Recognition of uteroglobin by a two-helix minibinder

The surface that this binder covered on uteroglobin, from Pecora, was mostly helical: a broad, leucine-rich patch with a cluster of acidic side chains at one edge. The 63-residue binder laid both its helices across it. Nothing was measured; every structure and outcome described here was computed.

Target sequence: MKLTIAFALVTLTLFCRPASTEVCPSLLYALGNLLIGTPSSYEAALEPFSPDEDMKEATRQLKELIDTLSPKAKDSVLQLMGKIVQSPECA

Starting binder: SSTITIIAREALFGIFTLAILAIALLKKNGGSKEAQKKVAKKAVKELVETSEVMNEIIDKEEQ

Predicted starting complex, target first:
């Protein structure tokens, strides 16, 4: 737990600074494919991040669960993503 | 550029990246498939709930 929290904090500080110029579109594309893409298009969207096999399996589990969500639940996430895409930080 | 939009971005990206790392680390440490799935379910719930809350906050700011 402590290592995961430390990773999250370090990841946020490191990725968020470069994310404002390059990682933001890649993460948004990955999240878009998570919600409305196929399992294969989603895995393709993650290739720029060079995931290892354990991360690939983790993301497959996440995709399976996301695909079971109601359209209303997915729409909430998609609506927020649209607002983020319109922000100057991700344009 | 709204501070709330920045927070929403950080929350979504944070939940997404943390979920993948947490499940992968759990697998590397010998965690069961059931434990991995439980973490994945929690992450999905957090994504949806955070999105619902942030949409409400942003929508109120526009009024």
């Amino acid at each position: 737990m402590k290592l995961t929290i430390a990773f999250a904090l370090v990841t946020l500080t490191l990725f968020c600074r470069p994310a404002s110029t390059e990682v933001c579109p890649s993460l948004l594309y990955a999240l878009g494919n998570l919600l409305i893409g196929t399992p294969s298009s989603y895995e393709a969207a993650l290739e720029p991040f060079s995931p290892d096999e354990d991360m690939k399996e983790a993301t497959r589990q996440l995709k399976e669960l996301i695909d079971t969500l109601s359209p209303k639940a997915k729409d909430s996430v998609l609506q927020l993503m649209g607002k983020i895409v319109q922000s100057p930080e991700c344009a | 550029s709204s501070t709330i939009t920045i927070i929403a971005r950080e929350a979504l990206f944070g939940i997404f990246t943390l979920a993948i790392l947490a499940i992968a680390l759990l697998k590397k440490n010998g965690g069961s498939k059931e434990a991995q799935k439980k973490v994945a379910k929690k992450a999905v719930k957090e994504l949806v709930e955070t999105s619902e809350v942030m949409n409400e906050i942003i929508d109120k700011e526009e009024q």

Binder helix 1 ran past the target's L27 and L31 to its acidic D52 and D54, while helix 2 crossed the target from L65 to K83. In each round, a script made two replacements in the template, the best design so far.

Round 1 flagged K28R with S51G as probably indistinguishable from the starting template. Arginine kept the lysine's salt bridges to the target's D52 and D54, as suits another long, positive side chain. Glycine only grazed the target's S76, V77 and L80, where serine had nestled, with no evident net cost. Neither replacement was kept.

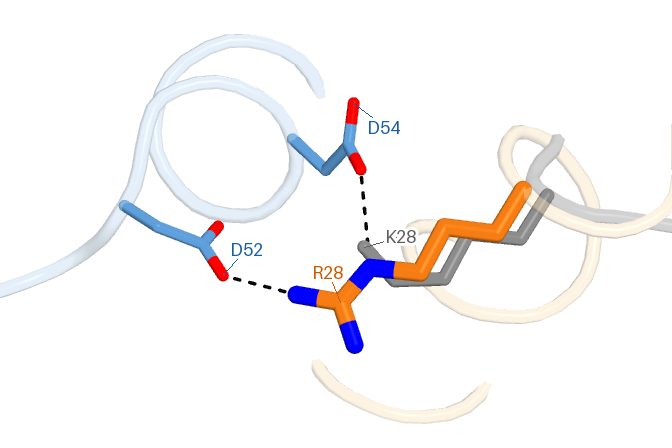
K28R beside the target's D52 and D54, with the old side chain gray, the new one orange and target residues blue. These views use one predicted model apiece and draw its polar contacts as dashes; the text counts only contacts that most of the models share.

In round 2, the F16Y and K27R variant's affinity was estimated to be higher than the template's. Tyrosine kept the ring among the target's L27, L31, L34 and L62, left A30, and added a hydrogen bond to Y42. Arginine preserved the salt bridge to the target's D54 and also reached E57. A hydroxyl finding a partner in an oily pocket plausibly helped, though either replacement could have contributed. This variant became the template.

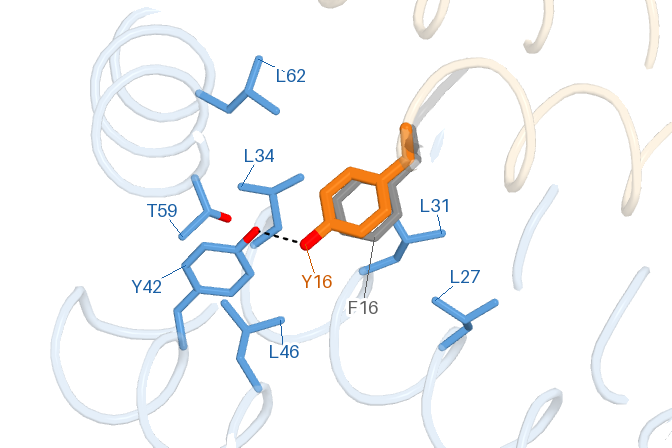
F16Y among the target's L27, L31, L34, Y42 and L62.

Carrying I23F and K42I in round 3, the binder was predicted to be weaker than the template. Phenylalanine extended from the target's A58 to Q61, which lost its hydrogen bond to binder Q36, perhaps through crowding by the ring. Binder position 42 also lost contact with the target's M1. Both were discarded.

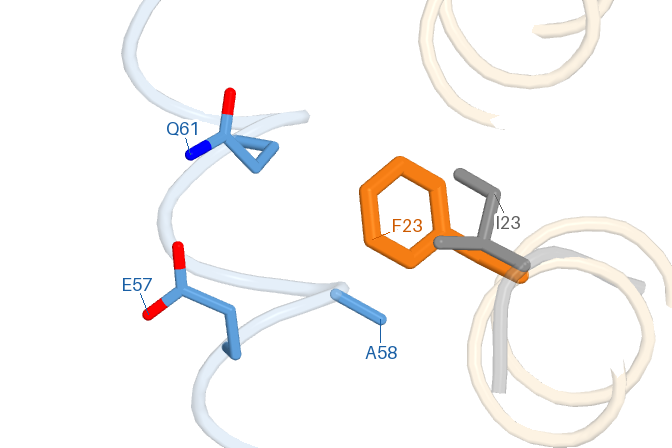
I23F near the target's E57, A58 and Q61.

For R27K and V44D in round 4, the computed call was far worse. The variant could not be placed reliably on the target. Lysine had already served at position 27 in the starting binder, so suspicion fell on aspartate: valine had rested against the target's L65, I66 and L69, where a charge would shed water without gaining a partner. The template stood.

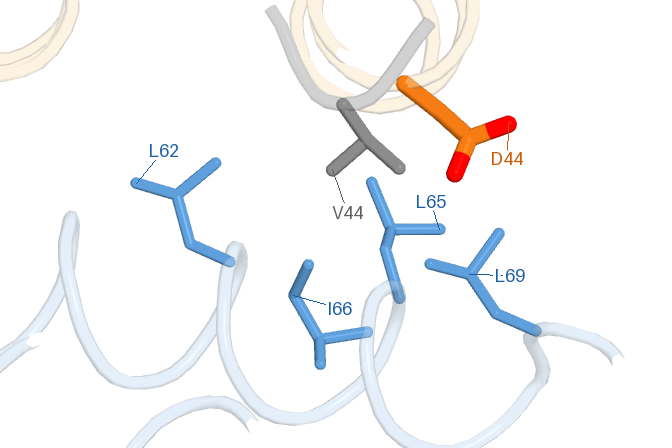
V44D, laid onto the earlier design's pose, with the target's L62, L65, I66 and L69.

Round 5 flagged E10H with S51A as about level with the template in predicted binding. Histidine reached the target's F15 and the backbone of its L14, where glutamate had lacked a steady partner, and alanine kept serine's contacts with the target's S76, V77 and L80. The added contacts brought no net gain, and neither replacement was retained.

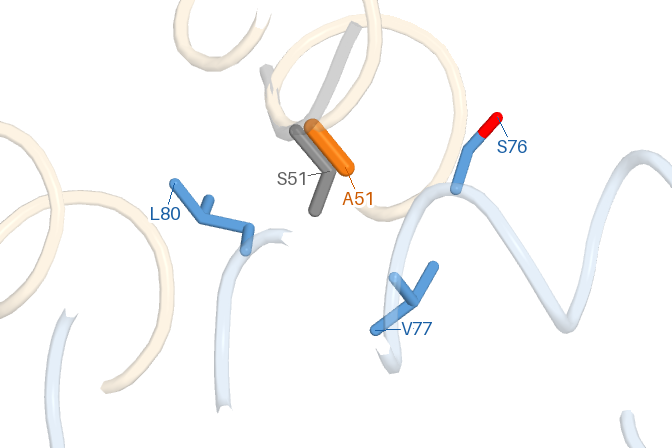
S51A facing the target's S76, V77 and L80.

In round 6, the V44F and S51I variant's estimated affinity fell far below the template's. Phenylalanine met the same target residues as valine, while isoleucine lost the target's S76, and binder A8 and L12 both parted from the target's L80. Extra bulk on helix 2 may have propped the binder away from the surface. The pair was rejected.

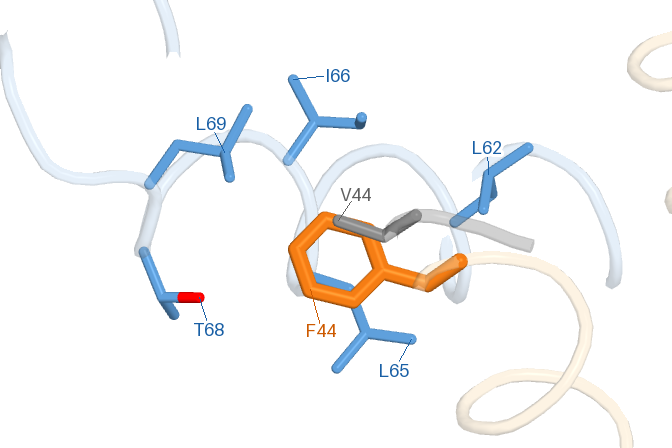
V44F against the target's L62, L65, I66 and L69.

With E10L and V48L in round 7, the binder was expected to hold more weakly than the template. Binder L10 found new contacts with the target's L9 and L12, but L48 kept only the target's L69, losing the A73 contact that valine had made. The longer side chain possibly fitted less well there. Neither was carried forward.

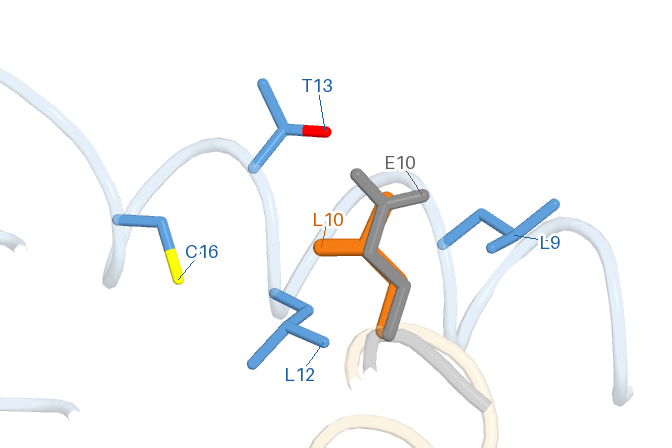
E10L near the target's L9, L12, T13 and C16.

For T5I and S51A in round 8, the prediction was no real difference. Isoleucine added the target's K83 to threonine's contacts with I84 and S87, and alanine again sat where serine had, suggesting that the serine hydroxyl was dispensable. The template was unchanged.

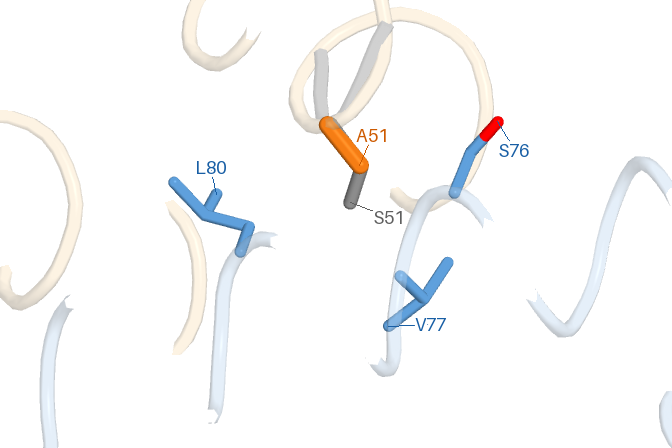
S51A beside the target's S76, V77 and L80.

Round 9 flagged R9P with I20T as far looser than the template in modelled binding. Proline kept the target's I84 but lost C90; threonine kept the target's M55 and T59 but lost A58 and L62. Proline tends to disrupt a helix and threonine offers less nonpolar surface than isoleucine, so either could have been responsible. Both were dropped.

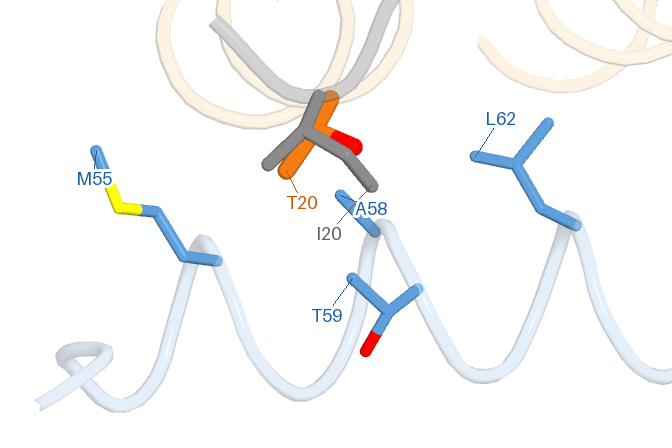
I20T among the target's M55, A58, T59 and L62.

In round 10, the Y16W and E52T variant's affinity was estimated to be close to the template's. Tryptophan still hydrogen-bonded to the target's Y42, while trading L34 and L62 for A30 and L46. Threonine hydrogen-bonded to the target's S76, which glutamate had only brushed. The pocket apparently accepted either polar aromatic ring, but the template stayed as it was.

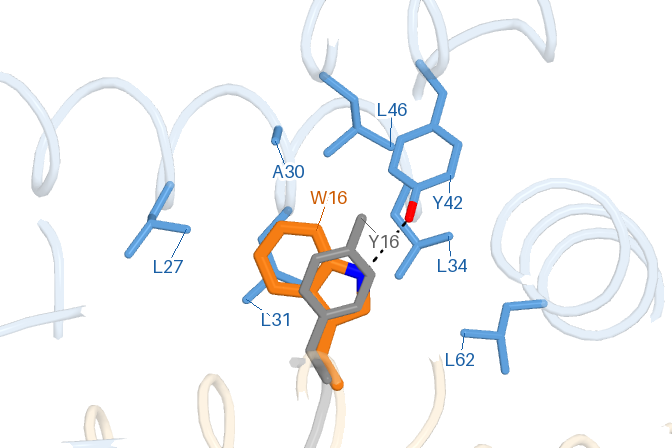
Y16W among the target's L27, A30, L31, Y42 and L46.

Carrying F13E and G14W in round 11, the binder was predicted to hold much as the template did. Of phenylalanine's target partners, C24, L27, L28 and L31, glutamate retained only L27. Tryptophan settled against the target's L12, which glycine had scarcely reached. That gain may have offset the loss, or binder F13 mattered less than its contacts implied. Neither was adopted.

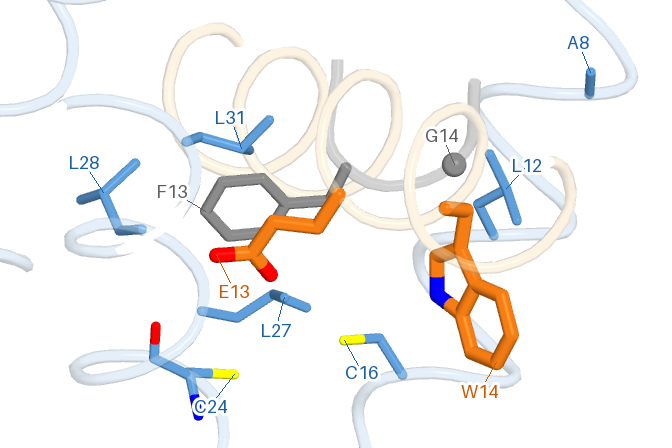
F13E and G14W with the target's L12, C24, L27, L28 and L31.

For I23M and I57L in round 12, the computed call was better. Methionine kept the target's A58 and reached Q61, as phenylalanine had, but spared the hydrogen bond from binder Q36, perhaps because its chain could flex. Binder position 57 had no lasting target contact before or after, while binder S1 gained a hydrogen bond to the target's E89. Credit could not be divided, and both entered the template.

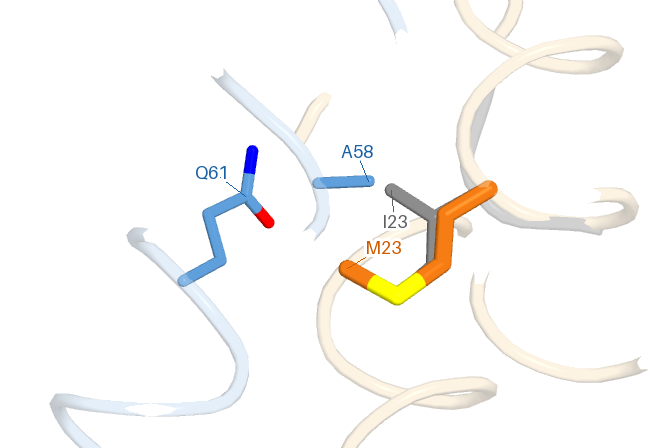
I23M beside the target's A58 and Q61.

Round 13 flagged I15Y with K28I as much looser than the template in the prediction. Neither side chain at binder position 15 engaged the target steadily. Isoleucine at 28 still touched the target's D54 but could not form lysine's salt bridges to D52 and D54, a likely source of the loss given that arginine had been tolerated. The bond from binder S1 to the target's E89 also disappeared. The pair was discarded.

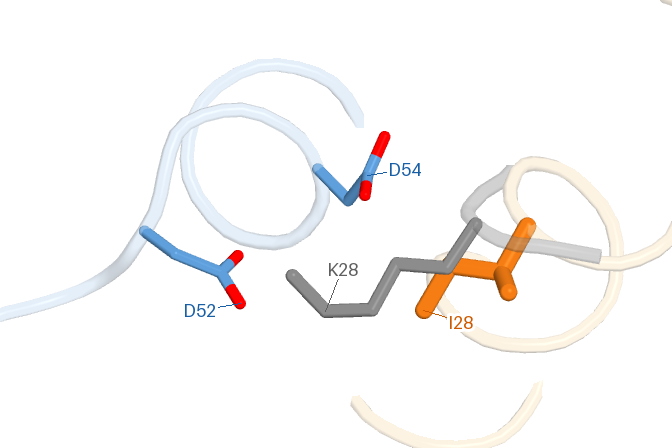
K28I near the target's D52 and D54.

In round 14, the I6N and S51Y variant's affinity was estimated to be far lower than the template's, and no dependable complex emerged. Binder I6 had leaned on the target's E89, and S51 had fitted against the target's S76, V77 and L80. As with isoleucine earlier, excess bulk at 51 was a reasonable but unproven explanation. The template remained.

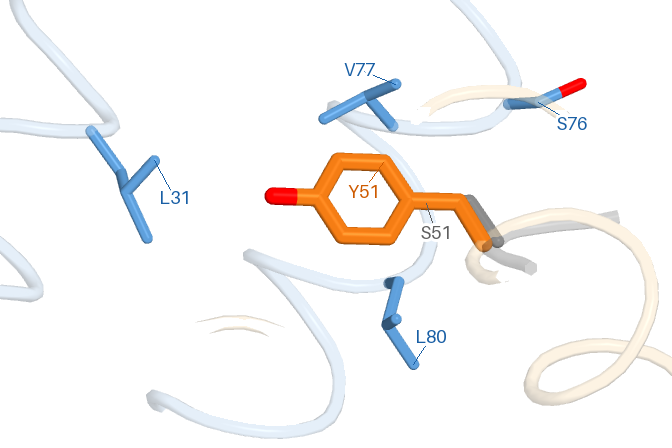
S51Y with the target's L31, S76, V77 and L80.

With A24V and K33T in round 15, the binder was modelled as weaker than the template. Valine touched the target's D54 and M55 just as alanine had, and binder position 33 had no steady partner in either design. Binder S1 again lost its bond to the target's E89, but the local contacts did not explain the result. Neither was kept.

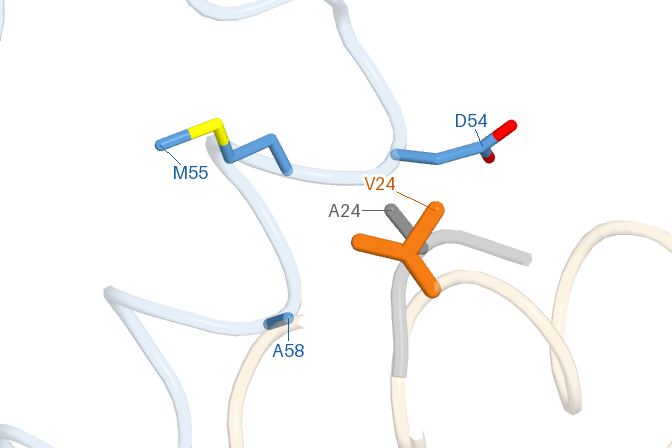
A24V against the target's D54, M55 and A58.

For A11N and L21E in round 16, the prediction was an improvement. Neither position made steady contact with the target before or after. Elsewhere, binder L12 gained the target's L31 and binder I6 left the target's E89, shifts that offered no clear explanation. Polar side chains may simply have suited these positions outside the contact surface. Both joined the template.

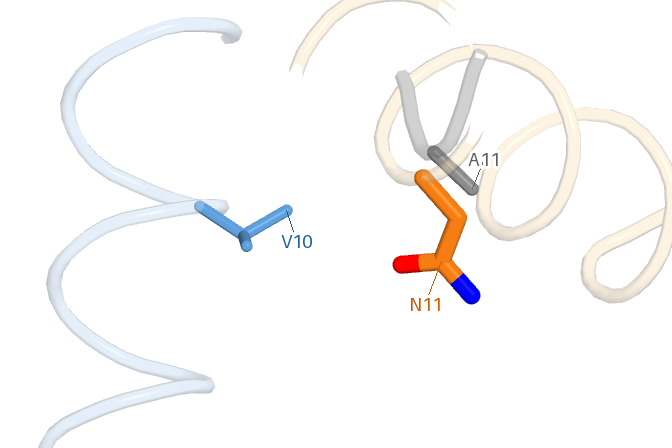
A11N with the target's V10.

Round 17 flagged S1P with S51A as looser than the template in predicted binding. Proline stayed against the target's P88 but lost serine's hydrogen bond to E89, and binder K28 lost its salt bridge to the target's D54. Alanine kept the contacts at 51 and had twice appeared in neutral variants, making proline the likelier cause. Both were set aside.

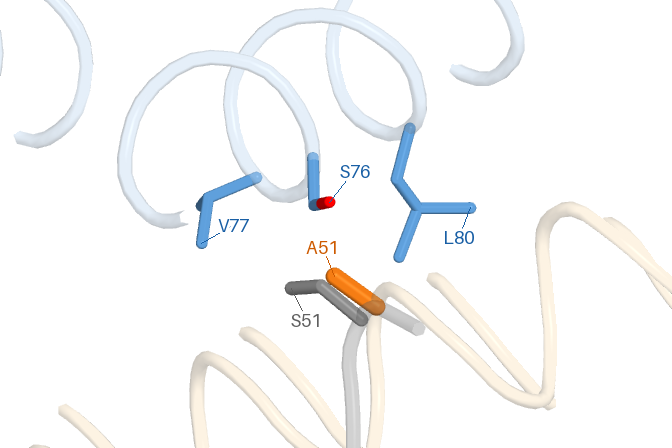
S51A against the target's S76, V77 and L80.

In round 18, the M23I and K41L variant's estimated affinity lay close to the template's. Isoleucine kept the target's A58 and gave up Q61, while leucine took over lysine's contact with the target's L65. Either methionine had contributed little in round 12, or the new leucine pairing made up for its removal. The template did not change.

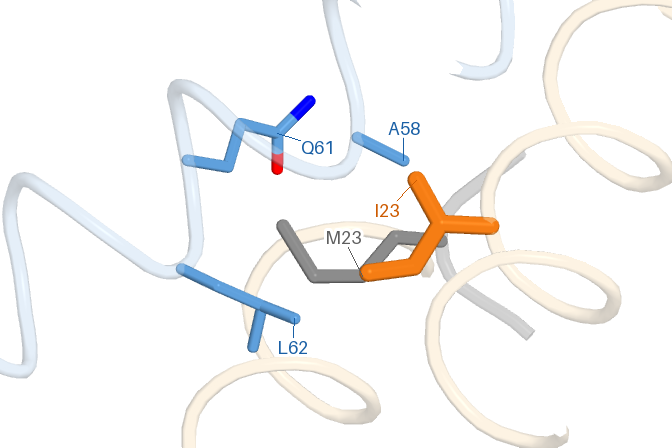
M23I near the target's A58, Q61 and L62.

Carrying M23W and E52Q in round 19, the binder was predicted to be far weaker than the template. Glutamine, like glutamate, hardly met the target's S76. Tryptophan added the target's L62 to A58 and Q61, but binder I20 lost A58 and binder Q36 lost its hydrogen bond to Q61. This echoed round 3 and again suggested crowding by a rigid ring. Neither was retained.

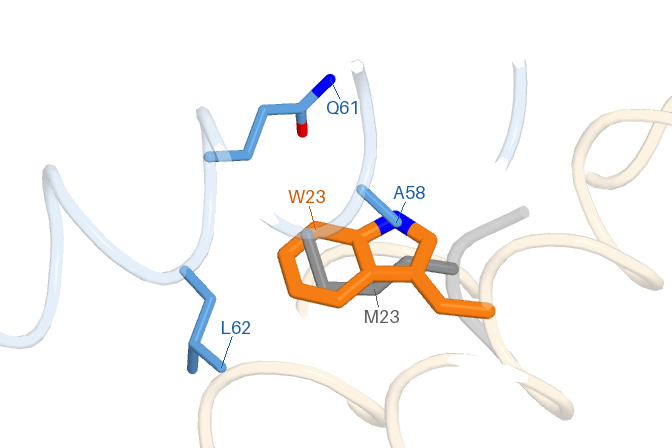
M23W beside the target's A58, Q61 and L62.

The best design was therefore the template from round 16, carrying A11N, F16Y, L21E, I23M, K27R and I57L. It was predicted to bind far better than the starting design.

Final binder: SSTITIIARENLFGIYTLAIEAMALLRKNGGSKEAQKKVAKKAVKELVETSEVMNELIDKEEQ

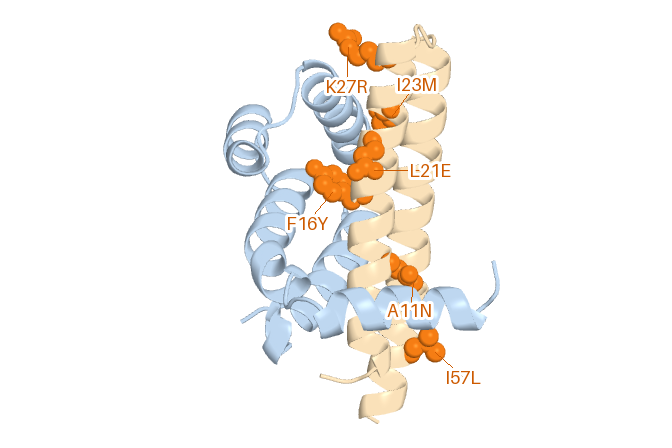
The final complex, with the target pale blue, the binder pale orange and side chains that differ from the start as orange spheres.

The predictions favored a binder with a nonpolar center and charged edges. On helix 1, L12, F13, Y16 and I20 covered the target's hydrophobic patch, although F13 was replaceable alongside G14W. Position 16 suited an aromatic ring able to hydrogen-bond to the target's Y42, position 23 suited methionine or isoleucine, and positions 27 and 28 suited positive side chains facing the target's acidic cluster around D54. On helix 2, the favored designs kept valine at 44 and 48 and a small residue at 51. Polar links ran from binder S1, Q36, N55 and D59 to the target's E89, Q61, Q79 and K83, respectively, though of these only S1 was varied.

Because replacements came in pairs, the cautions remained inferences. The predictions disfavored proline at binder positions 1 and 9, threonine at 20, aromatic rings at 23, loss of the positive charge at 28, a buried charge at 44, and added bulk at 24, 44, 48 or 51. They tended to reward side chains that fitted without displacing their neighbors over those that merely touched more of the target.